# A nanobody against a bacterial DUF6916 domain

Our target was a bacterial DUF6916 domain-containing protein, or possibly just one domain of it. The site lay across several strands and their neighbouring loops, a mix of hydrophobic and polar side chains. Every structure and outcome here was computed, and none was measured.

The target sequence: MTRLPDYKAFKNNLNSTFTVRPDDGKAIDLELIEVKDLRQDTGQEQQPFSLIFMQKNKDVLLPQQMHELKHEKLGAFQILMVPITPEKDSFIYEVIFN

The starting nanobody: QVKLQESGGGLVQPGESLTLSCAVSVRNLIAYVMGWYRQAPGKQREMVASISILGYTYYLDSVKGRFTVSRDNTKNTVKLQMNSLKPEDTAIYYCNAIVQRNWVFENYWGQGTQVTVSS

The predicted pose of the binder on its target:
């Protein structure tokens, strides 16, 4: 399996749109609304970070599992998406890279 | 191999409370997203509550405000506090642990514990 995008790649594409296609074939748009550095004082080669994605509509909740995300600049990759407390009109998802 | 063992299920009256516990056989629980799922007869399994690595929670709408998920990473346990139980909460409840390690997705399930709320 090849590398996922790194912290800098996501940081440079903050507020951009990613897409996921669930089983029914309709694309769901996800906005990257937060990229957070989780590195402590170690400074190791792998930089831990988190992402927050926002899904503006609540028609379909993406289940807590691996999803293939697509992005015009970052390409396609699979990541574990974790639904967290939704907002009034949006589902919110956390992704953790360690 | 990760093993999960649920406990705390039983038969209760409407309005009563139960606490489910899940013991997880891992060296370090902190790396896992933990969840509670349930399956009633004739229905699909559904996520009831989830707690992320960073401690964010998610709840199924019908249990929000009544159920609370928590984790104790030092004891490798996850708990589901279920208050104001209703007959509709009757189901087998499963503990779930998931993690993405590099590019490998790991997904582990317990055997389940029965919760029955009399009607």
């Amino acid at each position: 399996m090849t590398r996922l995008p790194d912290y800098k790649a996501f940081k440079n594409n903050l507020n951009s749109t990613f897409t996921v296609r669930p089983d029914d074939g309709k694309a769901i748009d996800l906005e990257l609304i937060e990229v957070k550095d989780l590195r402590q004082d170690t400074g190791q080669e792998q930089q831990p970070f988190s992402l927050i994605f926002m899904q503006k509509n609540k028609d379909v909740l993406l289940p807590q599992q691996m999803h293939e995300l697509k992005h015009e600049k970052l390409g396609a990759f699979q990541i574990l998406m974790v639904p967290i407390t939704p907002e009034k009109d949006s589902f919110i998802y956390e992704v953790i890279f360690n | 191999q990760v093993k999960l063992q649920e406990s705390g299920g039983g038969l209760v009256q409407p309005g009563e409370s139960l606490t489910l516990s899940c013991a997880v056989s891992v060296r370090n629980l902190i790396a896992y997203v933990m969840g509670w799922y349930r399956q009633a007869p004739g229905k699909q399994r559904e996520m009831v509550a989830s707690i992320s690595i960073l401690g964010y929670t998610y709840y199924l709408d019908s249990v929000k405000g009544r159920f609370t998920v928590s984790r104790d990473n030092t004891k490798n346990t996850v708990k589901l506090q279920m208050n104001s139980l209703k007959p509709e909460d009757t189901a087998i409840y499963y503990c779930n642990a998931i993690v993405q390690r590099n590019w490998v997705f790991e997904n582990y399930w317990g055997q389940g514990t029965q919760v029955t709320v009399s009607s």

Numbering runs sequentially along each chain, without an antibody scheme. In the starting model, the binder's CDR2 lay along target residues P83 to P86 and reached E94 and I96, while CDR3 met Q64, M66 and L80. Each mutant was built from the best design so far, the incumbent, and compared with it.

## 1. Position 56

The first mutant, Y to R at position 56, showed a predicted gain in affinity. The tyrosine had rested against target I84 and E94. Arginine kept both contacts and added a salt bridge to E94, so a long, positively charged side chain probably suited this acidic spot. The edit was carried forward.

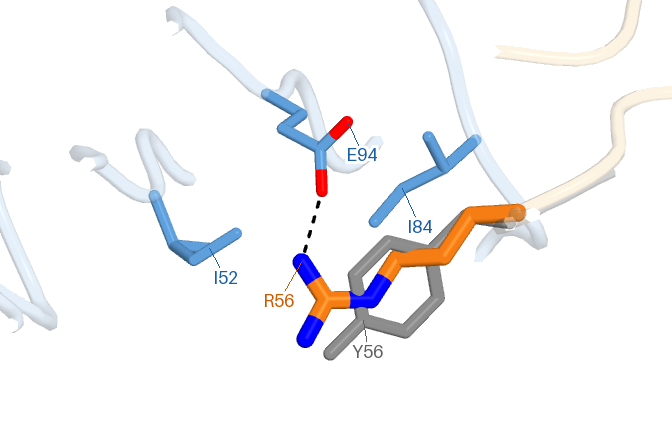
Y to R at position 56 beside target I52, I84 and E94, with the old side chain gray, the new one orange and target residues blue. These views use one predicted model apiece and draw its polar contacts as dashes; some don't hold up in repeat predictions, and the text doesn't count them.

## 2. Position 32

With Y to L at position 32, the prediction came out better than the incumbent's. Tyrosine had found no steady partner, whereas leucine met target I96, a plausible hydrophobic match. Other contacts shifted too, including a new hydrogen bond from the backbone of binder Y59 to target T85, so the benefit may not have been purely local. This became the incumbent.

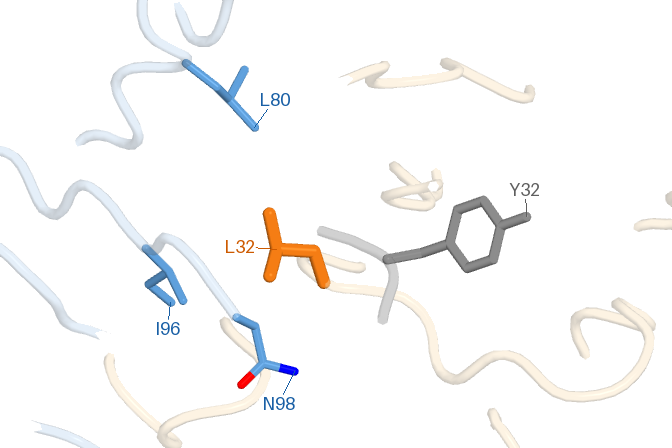
Y to L at position 32, with target L80, I96 and N98.

## 3. Position 33

When V to L at position 33 was applied, predicted binding weakened sharply. Valine had sat against target V82, but with leucine the complex could not be modelled reliably. The longer side chain may have lacked room. Valine stayed.

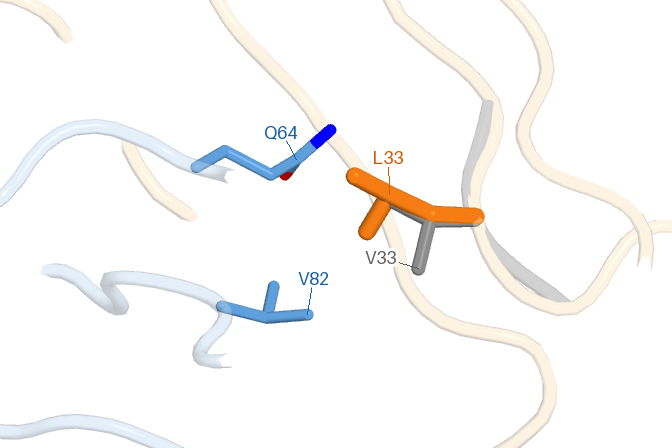
V to L at position 33, overlaid on the earlier pose, with target Q64 and V82.

## 4. Positions 54, 58 and 59

Together, L to N at position 54, Y to P at position 58 and Y to H at position 59 made for a far worse predicted binder. The pose shifted. Binder L54 had nestled against target L38 and I96, while asparagine only grazed E94 and I96. Proline met target Q64 instead of L61, P83 and I84, and position 59 lost its backbone bond to T85. No single edit could be blamed, and all were dropped.

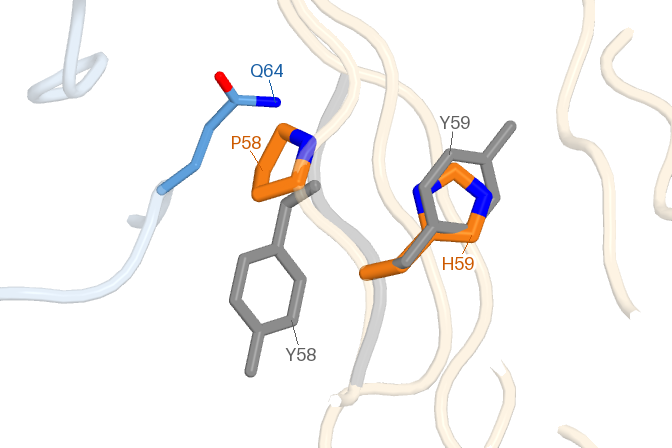
Y to P at position 58 and Y to H at position 59 near target Q64, with the old binder overlaid on the new pose.

## 5. Position 58

The mutant with Y to S at position 58 showed a large predicted loss in affinity. The tyrosine ring had covered target L61, P83 and I84, and serine left no dependable placement for the binder. A small polar side chain presumably could not replace that broad hydrophobic contact, so the incumbent stood.

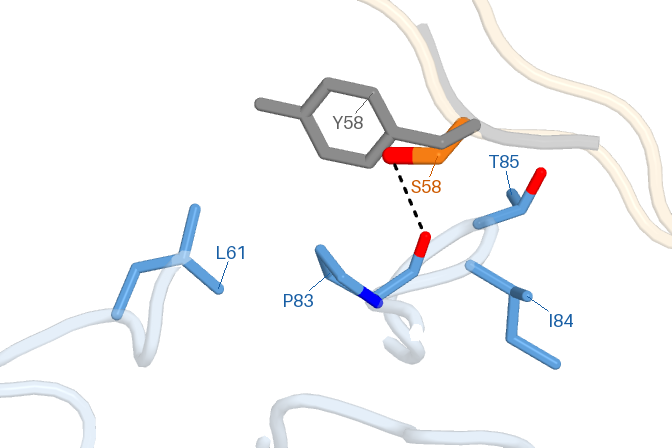
Y to S at position 58, with target L61, P83, I84 and T85.

## 6. Position 98

Next, I to F at position 98 outperformed the incumbent in the prediction. Isoleucine had touched target Q64 and L80; phenylalanine kept L80 and met Q65, while binder V33 picked up Q64. The larger ring may have filled this part of the interface more fully. It was carried forward.

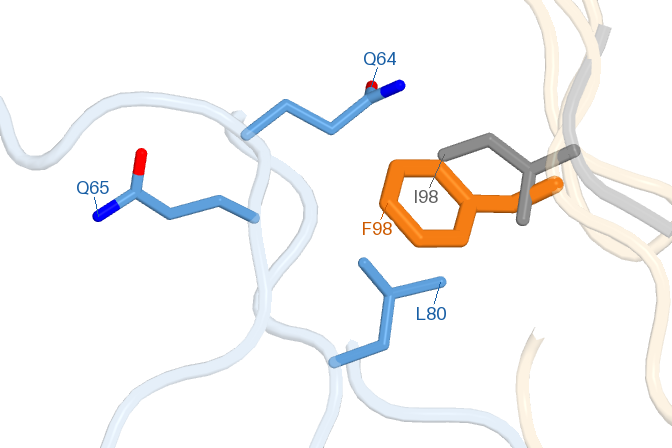
I to F at position 98, with target Q64, Q65 and L80.

## 7. Positions 52, 57 and 105

With S to Q at position 52, T to D at position 57 and F to K at position 105, binding was expected to weaken greatly. No trustworthy complex emerged. Previously, binder S52 had hydrogen-bonded to target E94, T57 had paired backbones with T85, and F105 had leaned on M66 and L80. Crowding near E94 or a charge against hydrophobic residues could have hurt, but the causes were inseparable. None of the edits was kept.

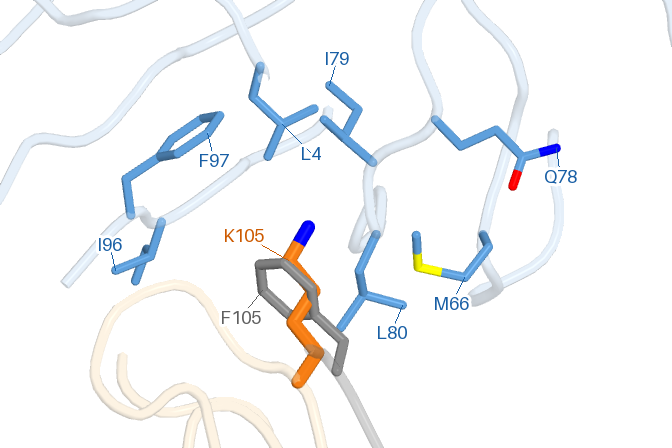
F to K at position 105, with target residues including M66, I79 and L80.

## 8. Position 58

Against the target, Y to I at position 58 made for a much poorer predicted binder. Tyrosine's fit on target L61, P83 and I84 gave way to an uncertain pose. Taken with the serine result, this suggested that hydrophobicity alone was insufficient and that the ring's reach or flat shape mattered. Tyrosine stayed.

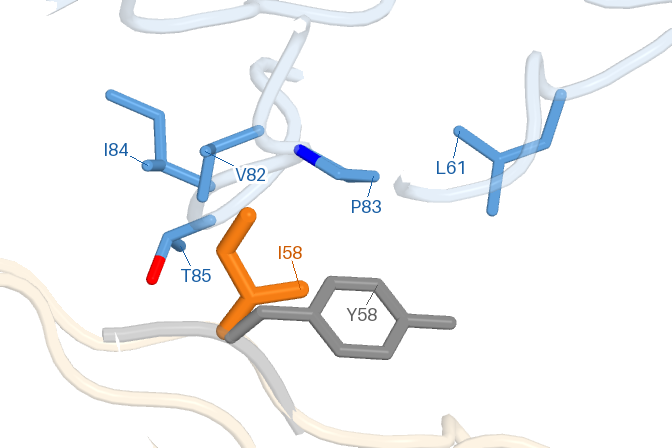
Y to I at position 58, overlaid on the earlier pose, with target L61, V82, P83, I84 and T85.

## 9. Position 98

The mutant with F to G at position 98 showed a steep drop in computed affinity. The ring's contacts with target Q65 and L80 disappeared, and glycine merely brushed Q64. Binder N107 gained a hydrogen bond to Q64, apparently too little compensation. With phenylalanine ahead of both isoleucine and glycine, this position seemed to reward bulk. The incumbent held.

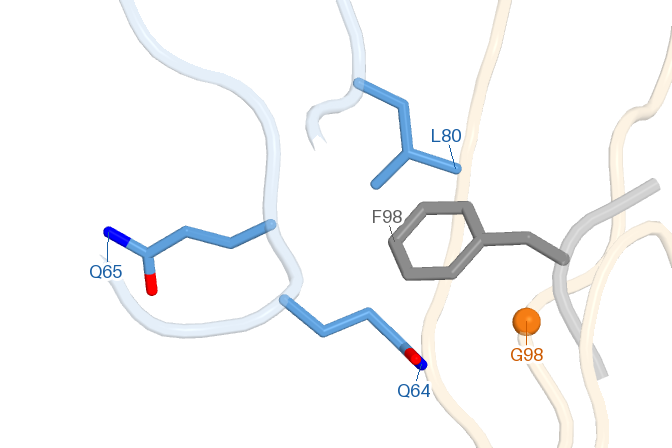
F to G at position 98, with target Q64, Q65 and L80.

## 10. Position 33

For V to S at position 33, the prediction fell far below the incumbent's. Serine formed a hydrogen bond to target Q64 but gave up valine's packing against Q64 and V82, and binder Q100 lost its hold on target F97 and N98. Since leucine had also fared badly, the position probably needed both hydrophobicity and a compact shape. The edit was discarded.

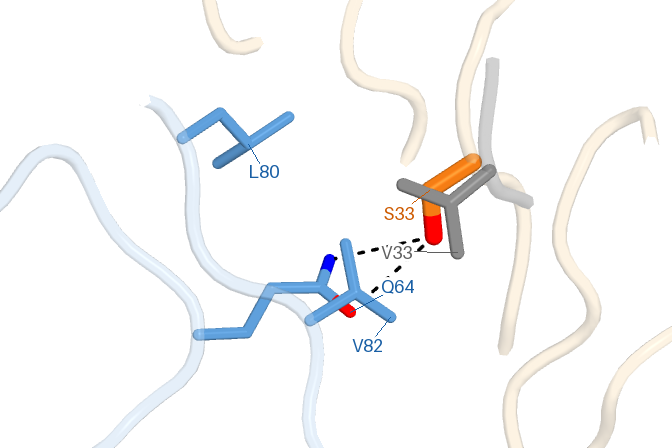
V to S at position 33, with target Q64, L80 and V82.

## 11. Positions 52, 103 and 105

When S to T at position 52, W to A at position 103 and F to I at position 105 were applied, predicted binding strengthened. Threonine kept the hydrogen bond to target E94 and added packing against V82, plausibly through its extra methyl group. Position 103 lost target F97, and position 105 kept L80 but lost M66. Those losses did not explain a gain, and no edit was tested alone. All three entered the incumbent.

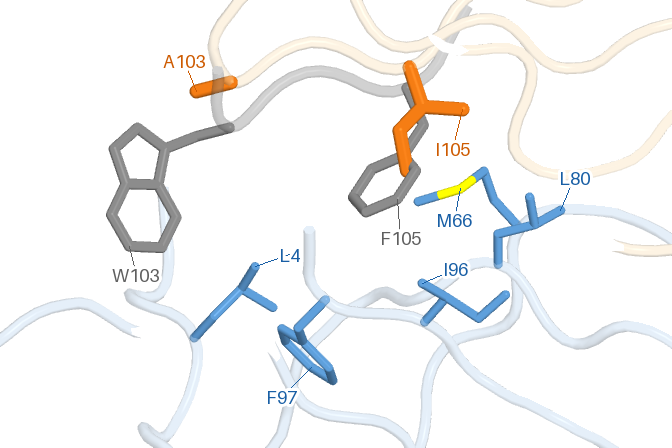
F to I at position 105 and W to A at position 103, with target L4, M66, L80, I96 and F97.

## 12. Positions 32, 52 and 98

Combining L to Y at position 32, T to S at position 52 and F to I at position 98 made for a far weaker predicted binder. Each restored a starting residue. Position 32 lost its light contacts with target L80, I96 and N98. Serine kept E94 but lost V82, and isoleucine kept L80 but lost Q64, which the phenylalanine had been touching in the incumbent. The result agreed with the earlier gains without apportioning credit, and the reversions were dropped.

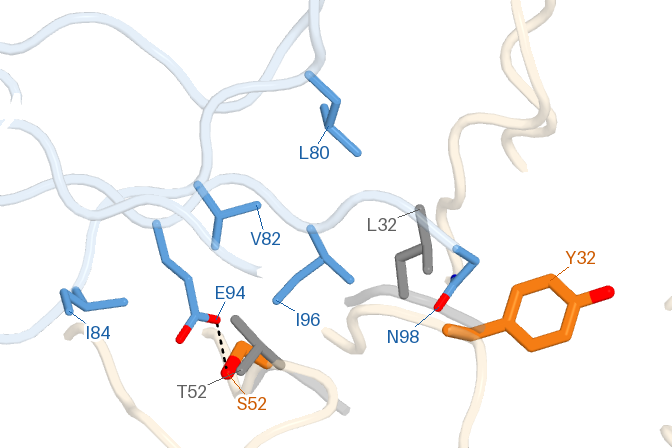
T to S at position 52 and L to Y at position 32, with target L80, V82, I84, E94, I96 and N98.

## 13. Position 54

The mutant with L to I at position 54 showed a predicted loss in affinity. Isoleucine kept target I96 but exchanged L38 for E94, and binder R56 came close to the like-charged target K36. Branching nearer the backbone may have spoiled the reach to L38. Leucine stayed.

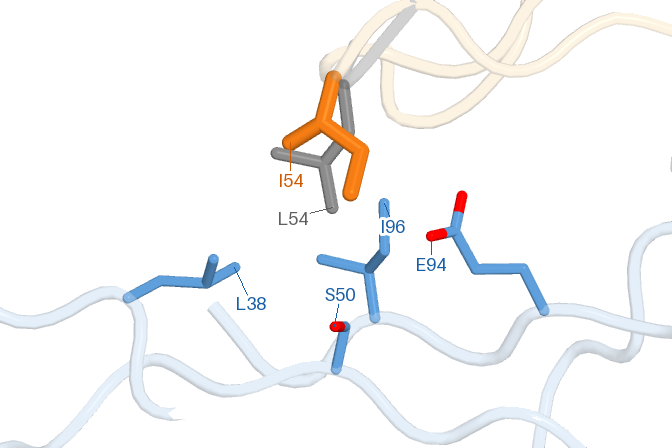
L to I at position 54, with target L38, S50, E94 and I96.

## 14. Position 53

With I to L at position 53, the prediction was about equivalent to the incumbent's. Isoleucine had only skimmed target I96, and leucine skimmed I96 and N98. Such slight contact probably made the exact shape unimportant. The edit was not adopted.

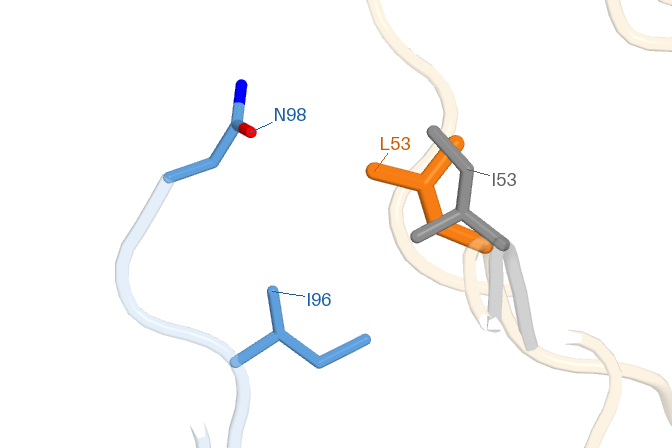
I to L at position 53, with target I96 and N98.

## 15. Positions 30, 33 and 56

When I to T at position 30, V to I at position 33 and R to L at position 56 were applied, modelled binding weakened severely, and the binder's placement became uncertain. Binder I30 had touched target N98, V33 had met Q64 and V82, and R56 had lain along I52 and I84 while pairing with E94. Losing the salt bridge and enlarging position 33 were both plausible causes. The incumbent stood.

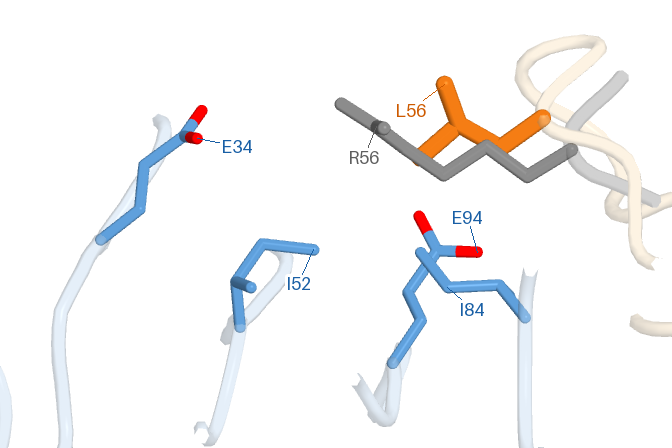
R to L at position 56, with target E34, I52, I84 and E94.

## 16. Position 57

Against the target, T to W at position 57 made for an essentially unchanged predicted binder. The backbone-to-backbone hydrogen bond with target T85 survived, and tryptophan added packing on that residue to no clear benefit. The contribution here seemed to come mainly from the main chain. Threonine stayed.

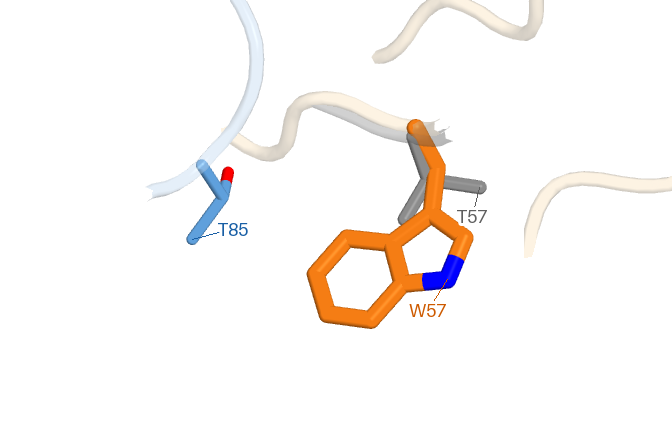
T to W at position 57, with target T85.

## What the predictions favored

The best design was mutant 11, carrying L32, T52, R56, F98, A103 and I105. It was predicted to bind far better than the start, with a confidently modelled interface.

Its sequence: QVKLQESGGGLVQPGESLTLSCAVSVRNLIALVMGWYRQAPGKQREMVASITILGRTYYLDSVKGRFTVSRDNTKNTVKLQMNSLKPEDTAIYYCNAFVQRNAVIENYWGQGTQVTVSS

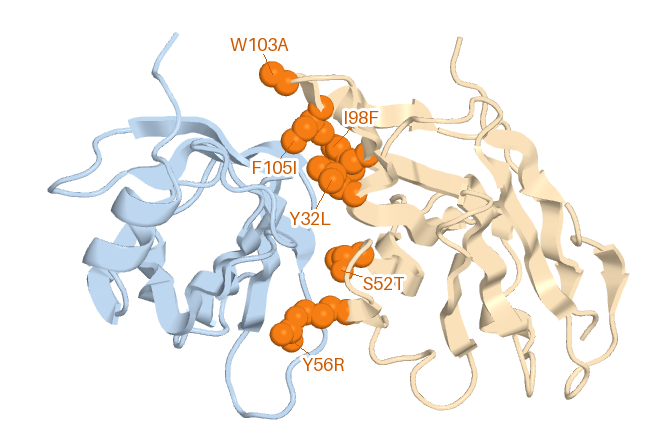
The final complex, with the target pale blue, the binder pale orange and side chains that differ from the start as orange spheres.

The predictions favored a binder anchored through CDR2: tyrosine at 58 over target L61, P83 and I84, arginine at 56 paired with target E94, and leucine at 54 reaching target L38 and I96. The binder's backbone at 57 and 59 bonded to target T85. Threonine at 52 served both target E94 and V82, though its own benefit was never isolated.

Beyond CDR2, they favored compact valine at 33 against target Q64 and V82, bulky phenylalanine at 98 against target L80, and leucine over tyrosine at 32. Binder positions 53 and 57 each tolerated a substitution, and the design fared well without aromatics at 103 and 105. What the predictions argued against was removing the ring at 58, shrinking 98, lengthening 33 or making it polar, and moving the branch point at 54.